Designing a nanobody against a plant peptidylprolyl isomerase

The target, a peptidylprolyl isomerase from flowering plants (Mesangiospermae), possibly a single domain of it: MQREKGTEAVVAPLPASSHLCRRRHTSRCHRCRCSLSSQPLGVVAPLTVSFDIASGVEKESWDMSTPEKIEAAGKKKEDGNALFKAGKYARAAKRYEKAVKYIEYDSSFGEEEKKQAKALKVACNLNDAACKLKLKEYKQAEKLCTKVLELESRNVKALYRRAQAYIQLADLDLAEFDIKKALEIDPDNR

The starting nanobody, numbered sequentially along its chain: QVQLVETGGGSVQAGDSLTLSCAASERISSLKAIGWYRQVPGKEREPVAALHIDTGRTNYADSVEGRFTISRDNAKNTMYLRMSSLKPEDTAVYYCAAMDSGNSNGRFGYWGQGTQVTVSS

A model of the two together, with the target as the first chain:
């Protein structure tokens, strides 16, 4: 489960034969030349269907426990932070979005786990919104800040970032709404 | 032109609830945003609640969050402000407002005449 950092790489698969044929779709058909000696094992997996989660690999992804989901979300958040510092905002945004997906359905989480998941969702959505502002994707930045405000209605960073998005979308009275609320909450942060 | 008419204001006691209504002369579903503002005499008008029509997203002033709810009914072409747990500090003239979807300035350009809400201790 280890790769450089973060998620387990690759896949697996196959016992067999071959490394040379590392079982990507392209190589599983390379057996034409050596068809006599080592046949692929039936790598069959209709690609379209395999990607639909119907294959047995998808059942393994349903096996993650709540602590594993929270840990995976935290690692993806760290990956996003590193990409953000490197100025790779589109890639950082994708990592933050993956982090949130691990923990978006938390109705079965315990109380401490819901608190941890909430904190991760807030941090990841705020950071994703910052990426979207850098990428000039202002409608998405507004949406992400709104998700944060649904969890923490007094989150001043989310209010200011949503106001920045509203200004660029030319929704000036909505931006003023957010700015005035932020000043009511923390009057010296201006 | 969007014409807005508020109703539902009145005098109530602290702790009571009151719902304001605002009928619009054009379809609310074609607006960009709707909102409620209030003004105490001698003070500037302040935002209370807003609803972005496309996304359904809301914003509330910190002083009313958790107590007030903005909503709309497209079939009746009416927006609402449900105010609960009212306090004397909520005493004000309340205005509904609308932002036209074609407005390039992003300002609430249409306003009602206002309705008085008075909350006694």
């Amino acid at each position: 489960m280890q790769r450089e950092k973060g998620t387990e790489a690759v896949v697996a698969p196959l016992p067999a034969s071959s490394h040379l044929c590392r079982r990507r779709h392209t190589s599983r058909c390379h057996r034409c030349r050596c068809s006599l000696s080592s046949q692929p094992l039936g790598v069959v997996a209709p690609l379209t269907v395999s990607f639909d989660i119907a294959s047995g690999v998808e059942k393994e992804s349903w096996d993650m426990s709540t602590p594993e989901k929270i840990e995976a979300a935290g690692k993806k958040k760290e990956d996003g932070n590193a990409l953000f510092k490197a100025g790779k905002y589109a890639r950082a945004a994708k990592r933050y979005e993956k982090a949130v997906k691990y923990i978006e359905y938390d109705s079965s989480f315990g109380e401490e786990e819901k608190k941890q998941a909430k904190a991760l969702k807030v941090a990841c959505n705020l950071n994703d919104a910052a990426c979207k502002l850098k990428l000039k994707e202002y409608k998405q930045a507004e949406k992400l800040c709104t998700k944060v405000l649904e969890l923490e209605s007094r989150n001043v960073k989310a209010l200011y970032r949503r106001a920045q998005a509203y200004i660029q979308l030319a929704d000036l009275d909505l931006a003023e709404f957010d700015i005035k609320k932020a000043l009511e909450i923390d009057p010296d942060n201006r | 032109q969007v014409q807005l008419v508020e109703t539902g204001g009145g005098s109530v006691q602290a702790g009571d609830s009151l719902t304001l209504s605002c009928a619009a002369s054009e379809r609310i579903s074609s607006l960009k945003a709707i909102g409620w503002y209030r003004q105490v005499p001698g003070k500037e008008r302040e935002p209370v609640a807003a609803l972005h029509i496309d996304t359904g997203r809301t914003n509330y002033a910190d002083s009313v969050e958790g107590r007030f709810t903005i909503s709309r009914d497209n079939a009746k072409n009416t927006m609402y402000l449900r105010m609960s747990s009212l306090k004397p500090e909520d005493t004000a003239v309340y205005y509904c407002a609308a932002m036209d979807s074609g407005n390039s300035n992003g300002r609430f350009g249409y306003w009602g005449q206002g309705t008085q809400v008075t909350v006694s201790s």

All structures and effects on binding described here are computed, not measured, and may be mistaken.

1. The starting design is the first baseline, meaning the best design so far. What does G106S in its CDR3 do? The mutant is expected to be a much weaker binder. The binder's G106 forms backbone-to-backbone hydrogen bonds with the target's A170, L172 and D173, whereas the serine version cannot be placed reliably on the target. Glycine probably permits a close approach or a backbone bend that even a small side chain hinders.

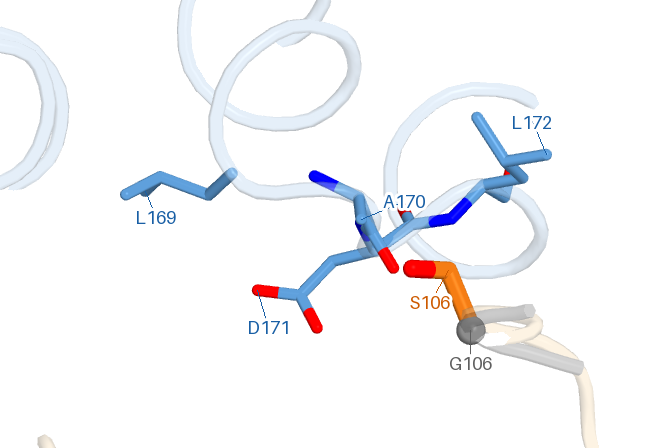
G106S overlaid on the earlier design's pose near target L169, A170, D171 and L172, with the old side chain in gray, the new one in orange and target residues in blue. These views use one predicted model apiece and draw its polar contacts as dashes; some don't hold up in repeat predictions, and the text doesn't count them.

2. How does the CDR3 pair G106P and R107I fare? It comes out far behind in the prediction. In the baseline, beside the glycine's backbone bonds, the binder's R107 rests against target L172 and D173 and forms a salt bridge with D173. The mutant has no dependable pose. Proline lacks a backbone NH and isoleucine lacks a charge, so either replacement could be responsible.

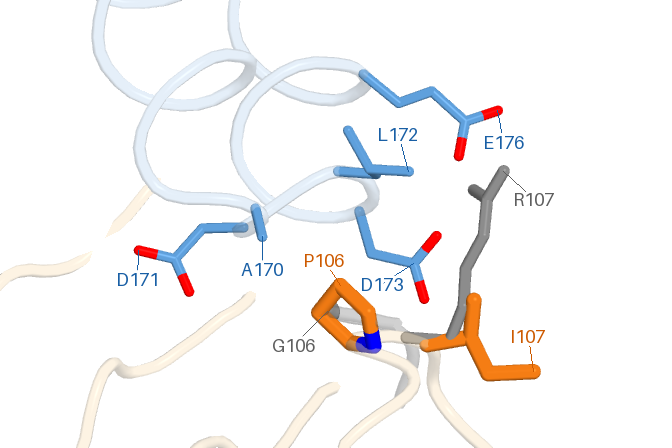
G106P and R107I with target A170, D171, L172, D173 and E176.

3. What follows from combining T58Q in CDR2 with S104I in CDR3? Predicted binding is essentially unchanged, and neither replacement is kept. Binder position 58 only grazes target R162, as threonine or as glutamine. Position 104 goes from no lasting contact to brushing target A170. Both appear to lie at the margin of the interface.

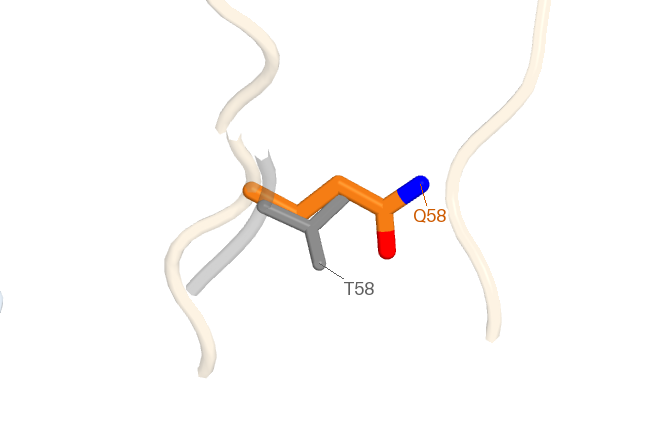
T58Q, with no target residue near enough to be drawn.

4. What about N59H in CDR2 together with G106L in CDR3? The pair is predicted to diminish binding. The binder's N59 lies against target F177 and hydrogen-bonds to D178, while G106 holds the target's backbone. The mutant's placement is too uncertain to say what becomes of these contacts. Losing the glycine is a plausible cause, given the first mutant, but the histidine's share is unknown.

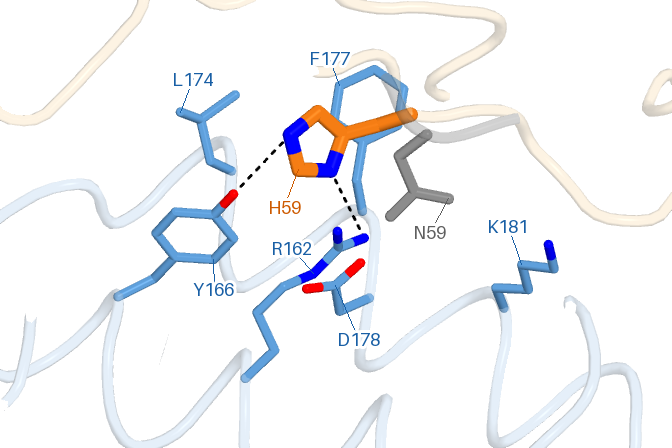
N59H with target R162, Y166, L174, F177, D178 and K181.

5. Does R57S in CDR2 help or hurt? The mutant is expected to be a stronger binder and becomes the baseline. The binder's R57 lies along target E142, K143 and T146, making a salt bridge with E142. Serine instead hydrogen-bonds to E142 and T146 and stays against T146. The gain comes despite losing the bridge, as well as packing between binder Y37 and target F177 and between binder D62 and target E184 and I185. A short, neutral side chain may fit here more comfortably than a long cation next to the target's K143.

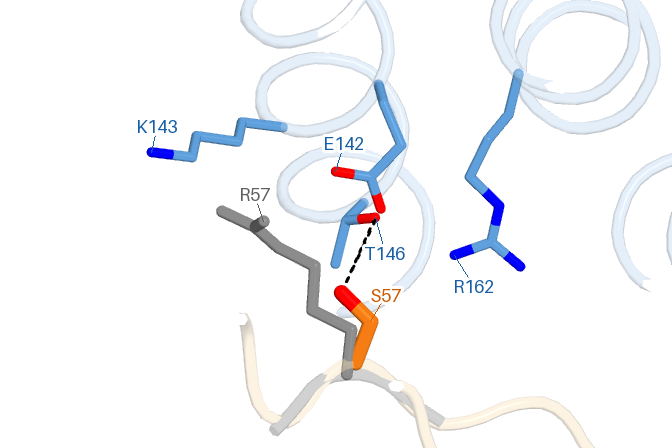
R57S with target E142, K143, T146 and R162.

6. At the same position, what does S57E do? It is predicted to diminish binding sharply, so serine stays. The serine's hydrogen bonds to target E142 and T146 give way to a model with no settled binding position. Glutamate adds length and would bring a negative charge toward the target's E142, making repulsion a likely explanation.

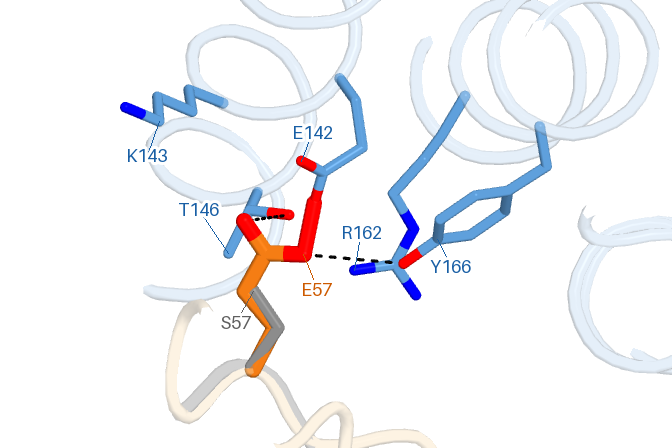
S57E with target E142, K143, T146, R162 and Y166.

7. How does a mutant with H52R in CDR2 and S104P in CDR3 compare? It comes out ahead in the prediction, and both replacements enter the baseline. The binder's H52 rests on target L174, whereas arginine reaches a salt bridge with E142 and a hydrogen bond with Y166. P104 skims target A170, where serine had no steady contact. Elsewhere, binder D62 regains its packing on target E184 and I185, while binder K32 and A33 lose theirs on D171 and L174, and binder S57 loses its bond to E142. The arginine's polar contacts offer an attractive explanation, but proline may also help by stiffening CDR3, and this mutant cannot separate the two.

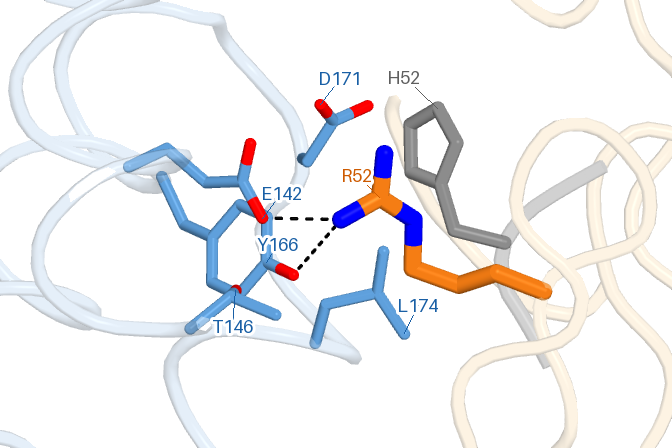
H52R with target E142, T146, Y166, D171 and L174.

8. What is the effect of N105D in CDR3? The replacement is predicted to boost binding and joins the baseline. Both asparagine and aspartate make only glancing contact with target A170 and L172, and the binder's G106 loses its backbone bond to A170 while keeping those to L172 and D173. The contacts do not explain the gain.

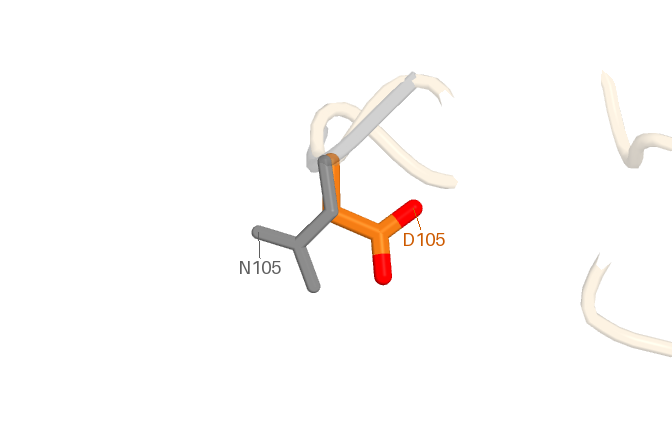
N105D, with no target residue within drawing range.

9. Back in CDR2, what happens with R52N? A much weaker binder is expected, and arginine stays. Asparagine keeps the hydrogen bond to target Y166 and touches L174, but the salt bridge with E142 is gone, as is a hydrogen bond from binder N59 to target K181. Added packing by binder K32, A33 and S57 does not compensate. Bonding to Y166 seems insufficient without the arginine's charge and reach.

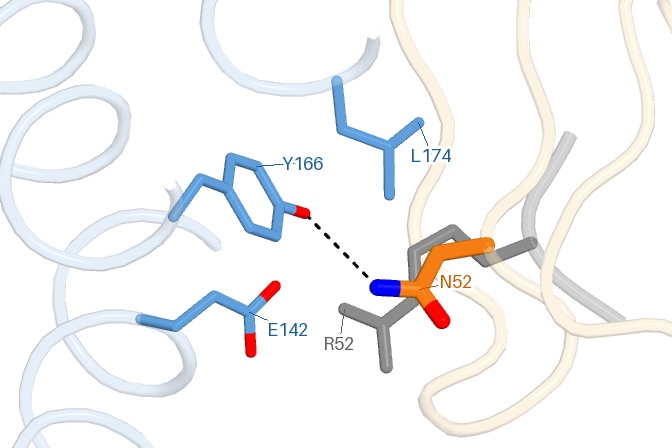
R52N with target E142, Y166 and L174.

10. How does R107N in CDR3 turn out? It falls behind in the prediction and is not kept. Asparagine still sits against target D173, but it gives up the arginine's salt bridge to that residue and its contact with L172. This suggests that the site rewards a long, positive side chain able to cover the leucine while pairing with the aspartate.

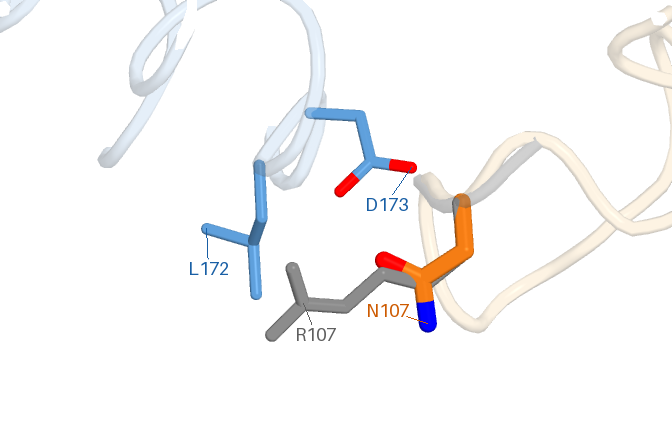
R107N with target L172 and D173, the old binder overlaid on the new pose.

11. What does R52V do in CDR2? It is predicted to diminish binding greatly, leaving the baseline as it is. Valine rests on target L174 but makes neither the salt bridge to E142 nor the hydrogen bond to Y166. The bond from binder N59 to target K181 again disappears, while binder K32, Y37 and S57 gain contacts. Hydrophobic contact with L174 appears a poor substitute for the polar interactions.

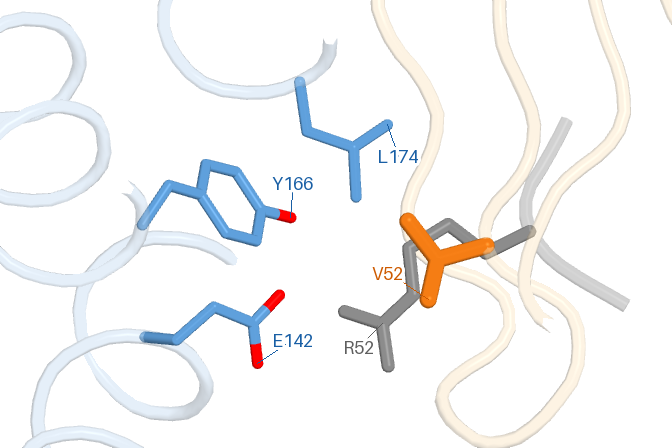
R52V with target E142, Y166 and L174.

12. And R52Y at that position? This mutant comes out far behind in the prediction, so arginine remains. Tyrosine spreads across target E142, Y166, D171 and L174 and hydrogen-bonds to D171. Binder K32 and A33 gain packing, and binder D54 finds a salt bridge with target K139. However, the bridge to E142 is lost, and binder D62 lets go of target E184 and I185. Asparagine, valine and tyrosine differ widely in size and polarity, yet none is charged, which points to the pairing with E142 as the arginine's main contribution.

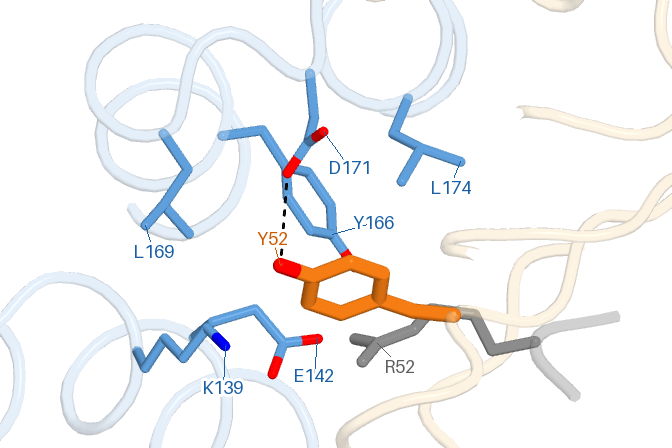
R52Y with target K139, E142, Y166, L169, D171 and L174.

13. What comes of G106N in CDR3? The mutant is expected to be a far weaker binder, and glycine stays. Asparagine leans on target A170, but the backbone bonds to L172 and D173 are lost, along with the bond from binder N59 to target K181. New packing of binder Y37 on target F177 and binder R52 on L174 does not make up the difference. A side chain here seems to keep the two backbones from pairing, consistent with every replacement tried at this position.

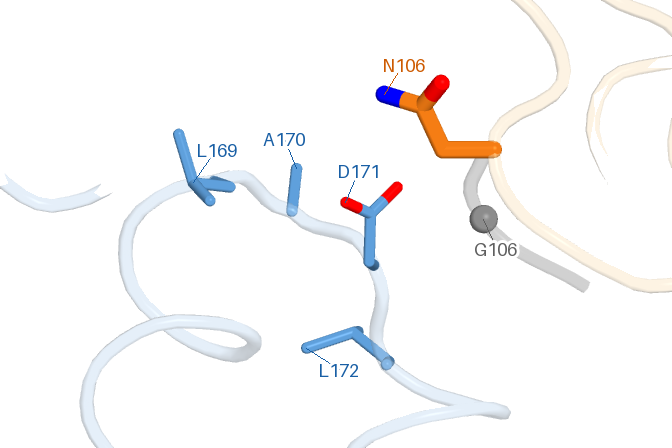
G106N with target L169, A170, D171 and L172.

14. How does F108N in CDR3 compare? It comes out about level in the prediction and is not adopted. Like phenylalanine, asparagine touches target D173 and bonds to it through the binder's backbone. It adds a side-chain hydrogen bond to D173, and binder R52 picks up contact with target L174, to no net benefit. The aromatic ring appears dispensable while the backbone bond survives.

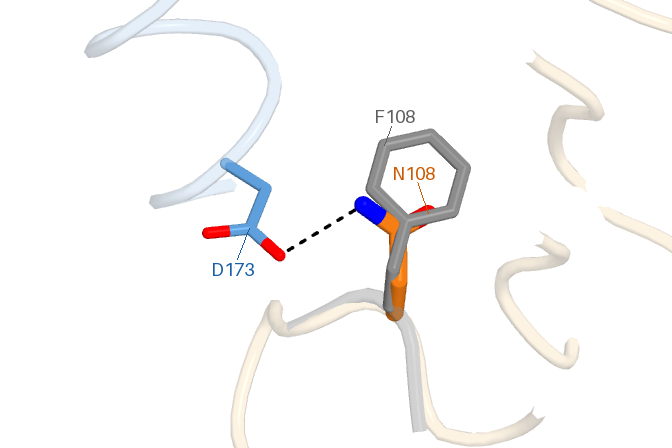
F108N with target D173.

15. What if the replacement there is F108P? Binding is predicted to diminish steeply, so phenylalanine stays. The baseline's backbone bond and packing against target D173 are replaced by a model with no trustworthy pose. Proline cannot donate a backbone hydrogen bond and restricts the loop's shape, which would explain why it is tolerated so much less than asparagine.

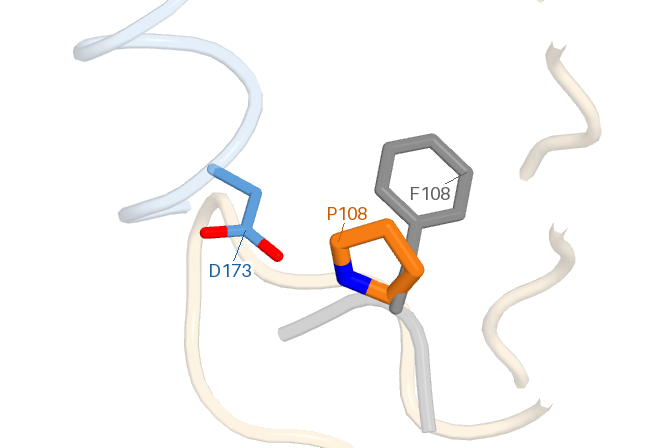
F108P overlaid on the earlier design's pose, with target D173.

16. What does P104E do in CDR3? The mutant is expected to be a weaker binder, and proline is retained. Proline just brushes target A170, while glutamate makes no lasting contact. So small a contact hardly explains the loss. Proline may steady the loop, or glutamate may be unwelcome near this acidic stretch of the target.

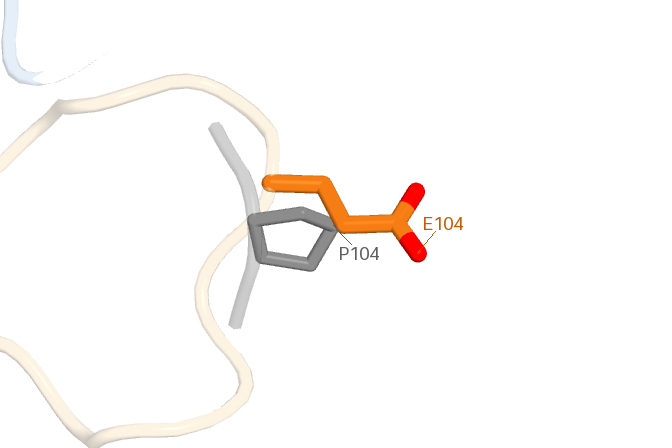
P104E, with no target residue close enough to appear.

The best design carries H52R, R57S, S104P and N105D. It comes out far ahead of the start in the prediction, and its interface is modelled with confidence.

Its sequence is: QVQLVETGGGSVQAGDSLTLSCAASERISSLKAIGWYRQVPGKEREPVAALRIDTGSTNYADSVEGRFTISRDNAKNTMYLRMSSLKPEDTAVYYCAAMDSGNPDGRFGYWGQGTQVTVSS

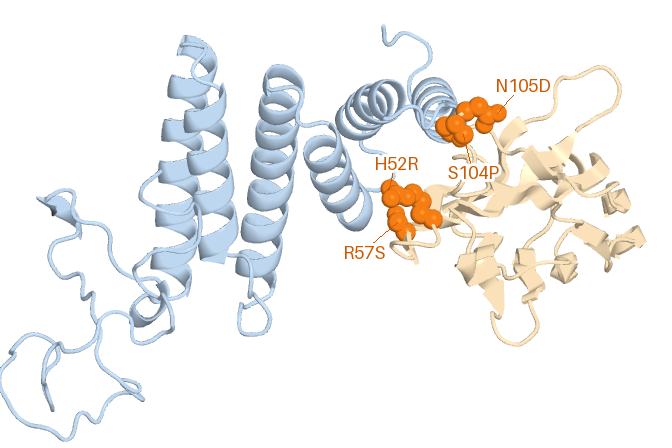
The whole final complex, with the target in pale blue, the binder in pale orange and the side chains that differ from the start as orange spheres.

On this largely helical, acid-rich surface, the predictions favor a binder whose CDR3 backbone lies close against target L172 and D173. That calls for glycine at binder position 106, a long positive side chain at 107 to pair with D173, and a residue at 108 that preserves the backbone bond, such as phenylalanine or asparagine. In CDR2 they favor arginine at 52, reaching target E142 and Y166, and a small neutral serine at 57. Proline at 104 and aspartate at 105 are also favored, for reasons the contacts leave unclear.

The rest of the modelled interface rests on binder positions never varied on their own. P47, A50 and N59 cover target F177, and N59 also bonds to D178 and K181. Binder K32, D62 and E65 pair with the oppositely charged target residues D171, R154 and K181, respectively. The predictions argue against any side chain at binder position 106, proline at 108, glutamate at 57 or 104, and giving up the positive charge at 52 or 107, even in exchange for wider contact at 52.